# Reshaping a nanobody against an oyster Kazal-like protein

The starting design is a 121-residue nanobody, modelled against a Kazal-like domain-containing protein from the oyster family, Ostreidae. Every structure and outcome here is a computer prediction, with nothing measured at the bench.

Target sequence: MKTAFIFIVLFAYVCCVDQSTHCNMVCPMSWIPLCGSDGHTYSNECELRVTNCLQKSNIVKVRSGTCDTDTVG

Starting nanobody: QVQLQESGGGLVQAGGSLRLSCAASGRISRIYRMGWYRQAPGKERELVATIKGSGITIYADSVRGRFTIARDNAKNTVYLQMNSLNPEDTAVYYCNAGVRLEDSDDEGMYWGQGTQVTVSS

Modelled complex:
Amino acid sequence: MKTAFIFIVLFAYVCCVDQSTHCNMVCPMSWIPLCGSDGHTYSNECELRVTNCLQKSNIVKVRSGTCDTDTVG
Amino acid sequence: QVQLQESGGGLVQAGGSLRLSCAASGRISRIYRMGWYRQAPGKERELVATIKGSGITIYADSVRGRFTIARDNAKNTVYLQMNSLNPEDTAVYYCNAGVRLEDSDDEGMYWGQGTQVTVSS
Repeated sequence: MKTAFIFIVLFAYVCCVDQSTHCNMVCPMSWIPLCGSDGHTYSNECELRVTNCLQKSNIVKVRSGTCDTDTVG
Repeated sequence: QVQLQESGGGLVQAGGSLRLSCAASGRISRIYRMGWYRQAPGKERELVATIKGSGITIYADSVRGRFTIARDNAKNTVYLQMNSLNPEDTAVYYCNAGVRLEDSDDEGMYWGQGTQVTVSS
């Protein structure tokens, strides 16, 4: 009884939380730009990680600095 | 010199809506991204929404489905439509923009002064 109850509560908690992506939205306010593999400029590595978390994507840094060919200003 | 001018904040009852605006002015050759952050009393400043130059948008989970970020490229202006507001949305909202300056190759991120949004229960 106790063990089954504890298991059910923990399992239900994990199941509900697993439906949402828990992305930490706290980022530095610094400008340390990088160019992502998607061709977009990110203000810092935190913004890239948050973007990947929220979109469930795998964008990687291809170089430091802005994308010279970022197509829309 | 880049200036970000925010407007649209204020007091609203829970369930209500507000639209924030942020216009970027100055000698800007390119805007790489614009976005909104917020800081509630006693909390760290957190990202709310961003829009890239391409139009790709990113939202915090806490605002997804309620807030919409949009950009007017002709005016270098970004908007945040906030619907279904609740007291937890009470904060100072800050606009920011990552830009390249026209007169130099310097790049930087600029911040607005912040605009207060207060949602009463």

Numbering runs sequentially along each chain, without an antibody numbering scheme.

The nanobody uses all three of its binding loops, the CDRs. In CDR1, Tyr32 rests on the target's Trp31, Thr41 and Thr66, while Arg33 forms a salt bridge with Glu47 on a target helix. CDR2 meets that helix and the strand from His40 to Tyr42. In CDR3, Glu107 and Met109 lie against the target's Trp31. The framework joins in too, covering Met25, Val26 and Met29 in a target loop.

Each mutant makes one swap in the running best, which is initially this design.

## 1. p.Lys52Val

The p.Lys52Val mutant is predicted to underperform the running best. The nanobody's Lys52, in CDR2, packs against the target's Tyr42, hydrogen bonds to the backbone of Thr41 and pairs with Glu47. Short, nonpolar valine can supply neither polar interaction. That may explain the drop, but the mutant has no reliable pose to check.

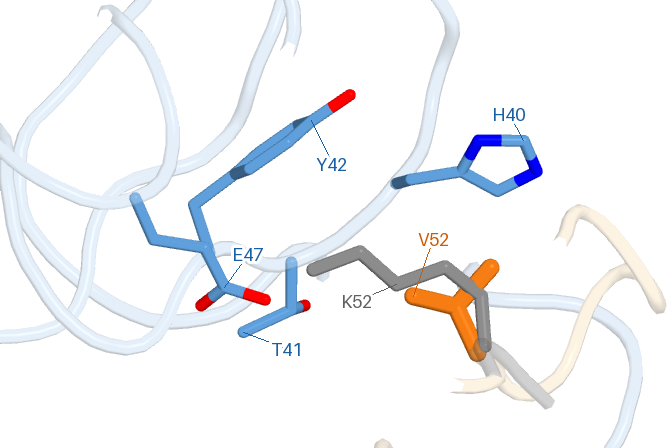
The p.Lys52Val swap overlaid on the earlier pose, with the old side chain gray, the new one orange, and target His40, Thr41, Tyr42 and Glu47 blue. These views use one predicted model apiece and draw its polar contacts as dashes; some don't hold up in repeat predictions, and the text doesn't count them.

## 2. p.Thr57Ser

Following p.Thr57Ser, the complex is predicted to be about equally stable. Thr57 in CDR2 has no consistent contact with the target, so losing a methyl group plausibly costs little. The mutant's placement is uncertain, however, and threonine stays.

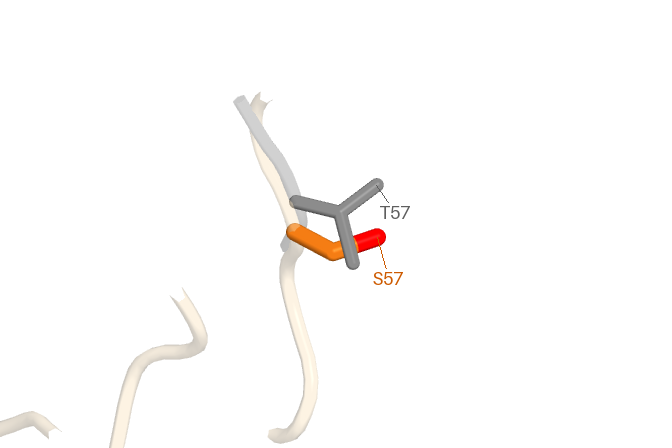
The p.Thr57Ser swap, with no target residue near enough to draw.

## 3. p.Tyr32Lys

Judged against the running best, the p.Tyr32Lys mutant's predicted hold is looser. The CDR1 tyrosine lays a broad ring against the target's Trp31, Thr41 and Thr66. A thin, flexible lysine probably cannot cover the same surface, though no dependable pose emerges to confirm it.

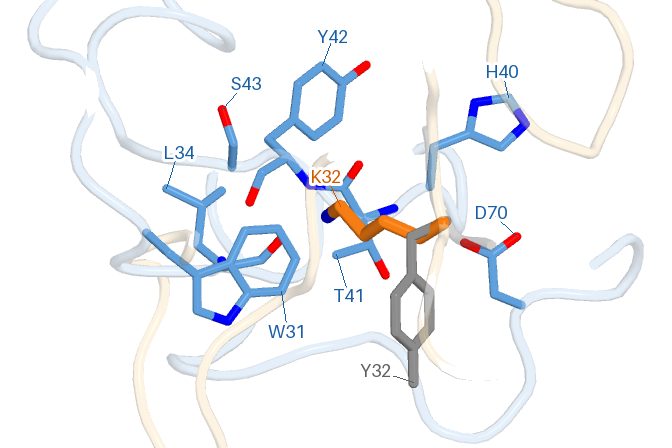
The p.Tyr32Lys swap overlaid on the earlier pose, among target residues including Trp31, Thr41, Tyr42 and Asp70.

## 4. p.Thr57Phe

With p.Thr57Phe, the design falls behind the running best in predicted binding. Threonine has no regular target partner here, and the model cannot place the mutant with confidence, so contacts offer no explanation. Since serine is tolerated, the bulky ring may be disturbing CDR2 itself.

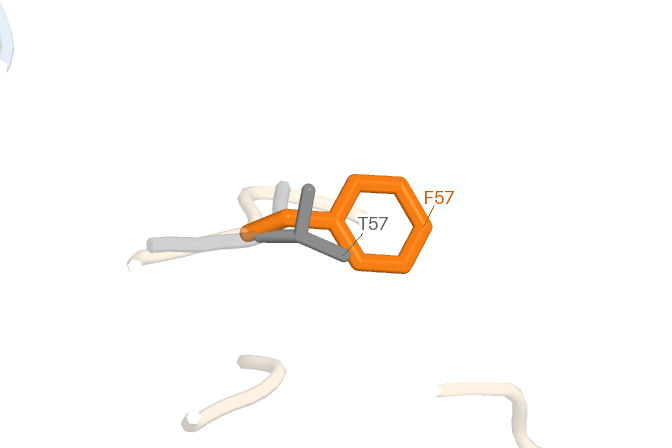
The p.Thr57Phe swap overlaid on the earlier pose, with no target residue within drawing range.

## 5. p.Glu107Thr

After p.Glu107Thr, the modelled complex is more stable. Glu107 in CDR3 packs against the target's Trp31 and Thr66 and hydrogen bonds to Thr66. Threonine keeps both packing contacts but hydrogen bonds to Trp31 instead. Elsewhere, the nanobody's Lys52 gains contact with His40, and its Met109 leaves Ser30.

A compact, uncharged hydroxyl side chain seems to suit the edge of the tryptophan better than a long carboxylate. This mutant becomes the running best.

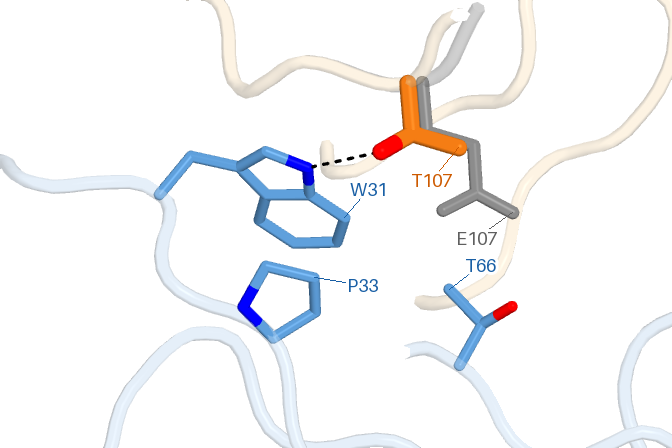
The p.Glu107Thr swap beside target Trp31, Pro33 and Thr66.

## 6. p.Lys52Leu

Next to the running best, p.Lys52Leu has a predicted grip that is neither firmer nor looser. Leucine retains packing against the target's His40 but gives up Tyr42, the Thr41 backbone bond and the Glu47 salt bridge. The nanobody's Ser54 also settles against His40.

Those losses cost surprisingly little, perhaps because the nanobody's Arg33 still pairs with Glu47. Lysine is kept.

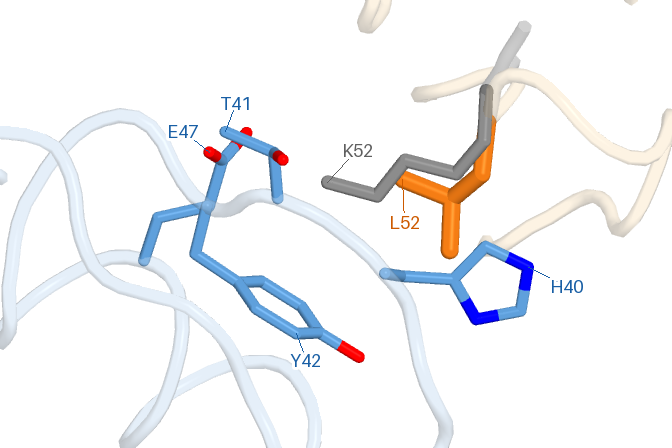
The p.Lys52Leu swap with target His40, Thr41, Tyr42 and Glu47.

## 7. p.Arg100His

The p.Arg100His mutant roughly matches the running best in the prediction. Neither side chain at this CDR3 position keeps a lasting contact with the target, which fits the flat result. The nanobody's Met109 regains the target's Ser30 without evident benefit, and arginine remains.

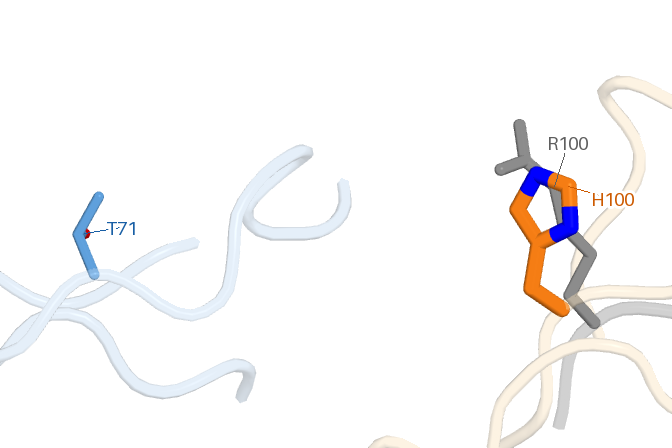
The p.Arg100His swap near target Thr71.

## 8. p.Gly108Ile

Following p.Gly108Ile, the complex is predicted to be far less stable. Gly108 in CDR3 just grazes the target's Trp31, and the mutant yields no trustworthy pose. Glycine fits tight spaces and allows backbone angles that branched isoleucine resists, so either crowding or a distorted loop could be responsible.

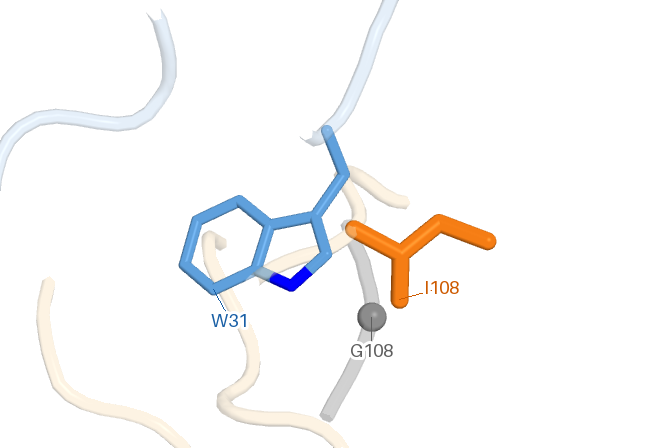
The p.Gly108Ile swap overlaid on the earlier pose, next to target Trp31.

## 9. p.Ile56Thr

Judged against the running best, p.Ile56Thr gives a firmer modelled hold. Both side chains pack against the target's His40 from CDR2, so the contacts do not explain the gain. Threonine keeps isoleucine's branched shape while being smaller and more polar, which may suit a histidine neighbor. It joins Thr107 in the running best.

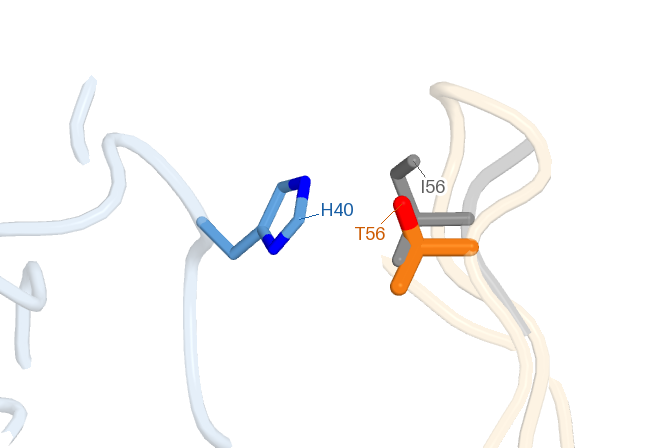
The p.Ile56Thr swap against target His40.

## 10. p.Arg33Phe

The p.Arg33Phe mutant is predicted to outperform the running best by a wide margin. At this stage Arg33 in CDR1 touches the target's Ser43 and forms its salt bridge with Glu47. Phenylalanine keeps Ser43, drops Glu47 and packs against Trp31. The nanobody's Ile58 and Ala60 lose contact with Gln55 and Met25, respectively.

The likely lesson is that aromatic packing against the tryptophan is worth more here than the charge pair, whose partners must shed water to meet. Phe33 is carried forward alongside Thr56 and Thr107.

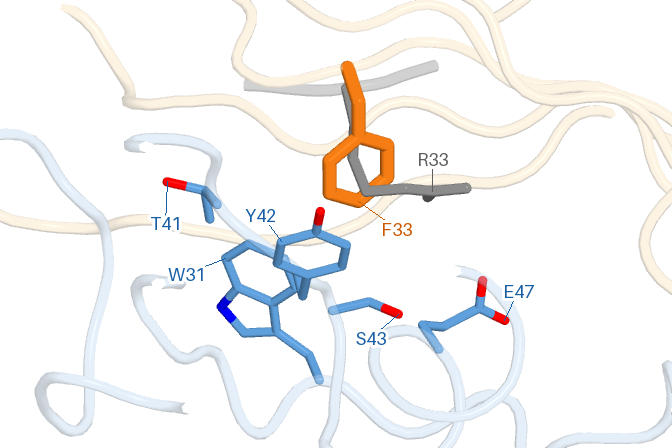
The p.Arg33Phe swap among target Trp31, Thr41, Tyr42, Ser43 and Glu47.

## 11. p.Ser54Asp

With p.Ser54Asp in place, computed stability is about the same. Aspartate preserves this CDR2 position's hydrogen bond to the target's His40 and adds some packing there. Meanwhile, the backbone bond between framework Leu47 and the target's Met25 disappears. The gain and loss may cancel, and serine stays.

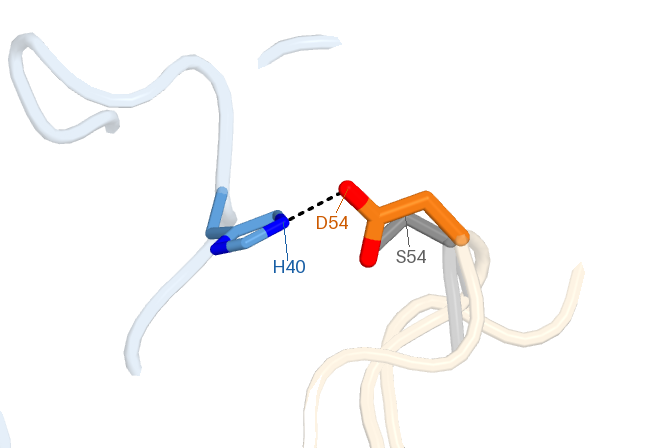
The p.Ser54Asp swap beside target His40.

## 12. p.Gly98Leu

Compared with the running best, the p.Gly98Leu mutant's expected hold is far looser. Gly98 in CDR3 only brushes the target's Trp31. Without a credible pose for the mutant, the cause is uncertain, but there may simply be no room for a side chain here.

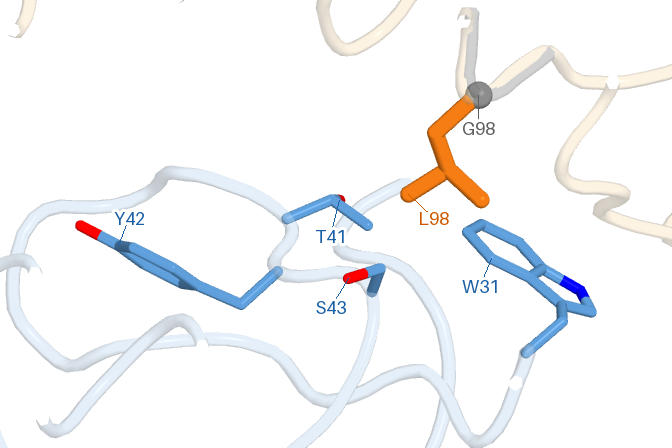
The p.Gly98Leu swap overlaid on the earlier pose, with target Trp31, Thr41, Tyr42 and Ser43.

## 13. p.Lys52Asp

In predicted binding, p.Lys52Asp trails the running best. Lys52 no longer pairs with the target's Glu47 in this background, but it still packs against His40 and Tyr42 and bonds to the Thr41 backbone. Aspartate reaches only His40, packing against it and forming a hydrogen bond while the nanobody's Ser54 loses its own.

The swap thus seems to trade one histidine bond for another while abandoning the rest of the strand.

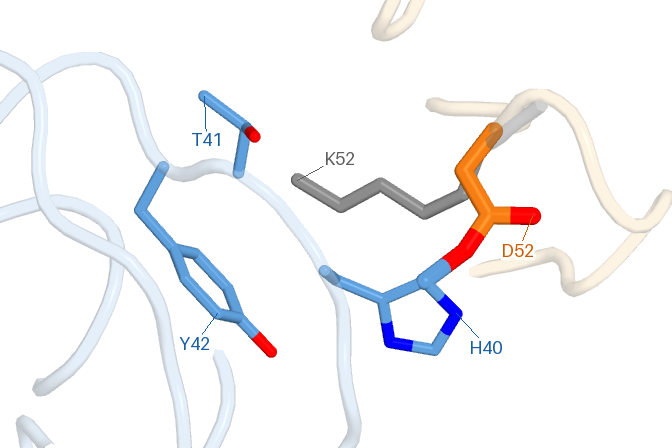
The p.Lys52Asp swap with target His40, Thr41 and Tyr42.

## 14. p.Thr107Ile

Following p.Thr107Ile, the modelled complex is much less stable. In the running best, Thr107 hydrogen bonds to the target's Trp31 through both side chain and backbone. Isoleucine still packs against Trp31 and Thr66 but makes neither bond, and the nanobody's Met109 loses Met29.

Both residues branch next to the backbone, so threonine's advantage probably lies in its hydroxyl and smaller size.

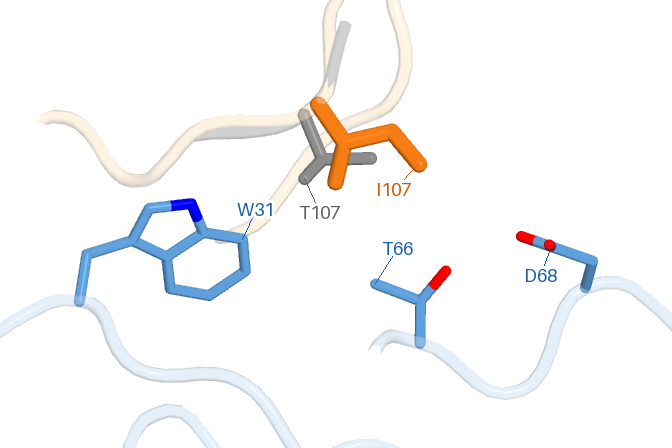
The p.Thr107Ile swap beside target Trp31, Thr66 and Asp68.

## 15. p.Lys52Leu

Judged against the current running best, p.Lys52Leu has a far looser predicted hold. Leucine again keeps only the target's His40, losing Tyr42 and the Thr41 backbone bond. The nanobody's Ser54 gains packing on His40, while its Thr56 loses it.

The same swap was neutral in mutant 6, before Thr56 and Phe33 arrived. With Arg33's salt bridge gone, the interface may depend more on lysine's polar anchor, although the two intervening swaps cannot be separated as causes. A tolerated swap needs retesting when its neighbors change.

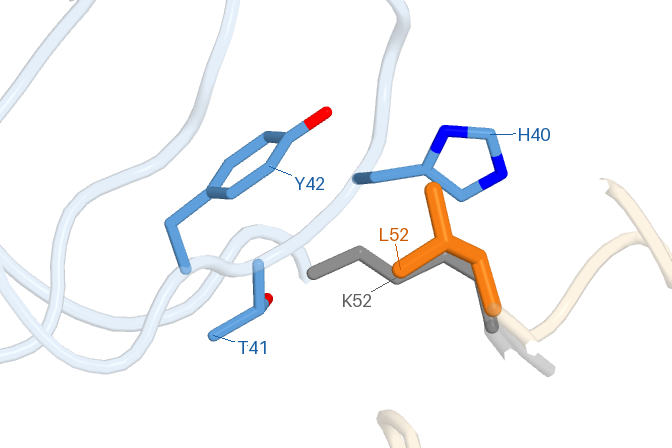
The p.Lys52Leu swap in the updated design, with target His40, Thr41 and Tyr42.

## 16. p.Arg100Met

The p.Arg100Met mutant is predicted to run about level with the running best. Arg100 now forms a salt bridge with the target's Asp68, which methionine merely skims. The charge pair evidently adds little, in keeping with the earlier tolerance of histidine. Arginine is retained.

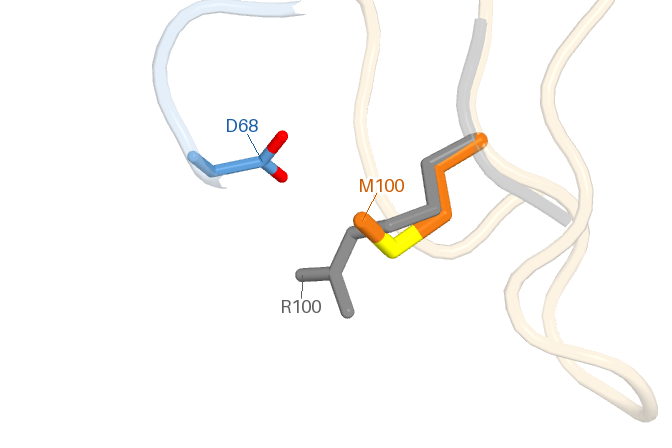
The p.Arg100Met swap near target Asp68.

## 17. p.Gly98Ser

After p.Gly98Ser, the complex is computed to be far less stable. Serine packs against the target's Trp31, where glycine makes only glancing contact. The nanobody's Phe33 picks up Thr41 and Tyr42, while its Met109 loses Met29.

The added contacts bring no benefit. Together with the leucine result, this suggests that even a small side chain disturbs the fit around the tryptophan.

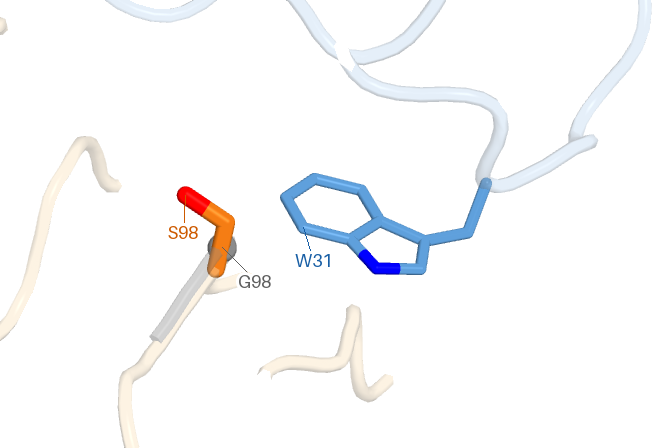
The p.Gly98Ser swap against target Trp31.

## 18. p.Tyr32Arg

Set against the running best, the p.Tyr32Arg mutant's modelled grip is much looser. Tyr32 now packs against the target's Thr41, Thr66 and Asp68, hydrogen bonding to the latter two. Arginine keeps the threonine packing, bonds to the Cys67 backbone and forms a salt bridge with Asp70.

It loses both of tyrosine's hydrogen bonds, however, and the nanobody's Arg100 and Met109 let go of Asp68 and Met29, respectively. As with lysine, a flexible positive side chain appears a poor replacement for the ring.

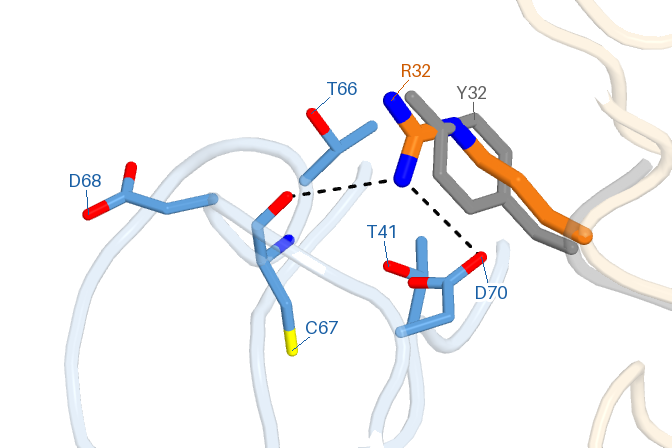
The p.Tyr32Arg swap among target Thr41, Thr66, Cys67, Asp68 and Asp70.

## What this target wants

The best design overall is mutant 10, carrying p.Arg33Phe/p.Ile56Thr/p.Glu107Thr. Its predicted binding is far better than the starting design's, and its interface is modelled with confidence.

Final nanobody: QVQLQESGGGLVQAGGSLRLSCAASGRISRIYFMGWYRQAPGKERELVATIKGSGTTIYADSVRGRFTIARDNAKNTVYLQMNSLNPEDTAVYYCNAGVRLEDSDDTGMYWGQGTQVTVSS

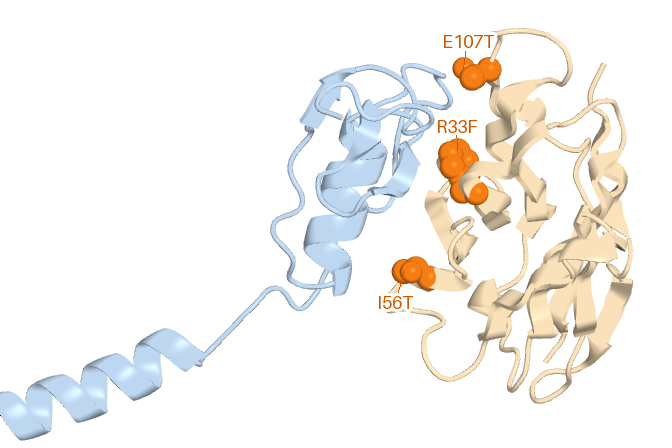
The whole final complex, with the target pale blue, the nanobody pale orange and the side chains that differ from the start as orange spheres.

The predictions favor a close fit around the target's Trp31: an aromatic ring at nanobody position 33, a small hydrogen-bonding threonine at 107, and Met109 packed alongside. Positions 98 and 108 do best left as glycine.

Along the target's His40 to Tyr42 strand, they favor a long lysine at nanobody position 52, a hydrogen-bonding residue at 54 and threonine over isoleucine at 56. Tyrosine at 32 bridges the target's Thr41, Thr66 and Asp68. The framework completes the modelled interface, with Tyr37 bonding to the target's Glu47 and residues 44 to 47 and Trp111 covering Met25, Val26 and Met29, although no swap tests these contacts.

The predictions argue against lysine or arginine at 32, shorter replacements at 52, a bulky ring at 57 and isoleucine at 107. Salt bridges are a poor guide here: those from positions 33 and 100 are dispensable, and a new one from 32 does not make up for the lost tyrosine.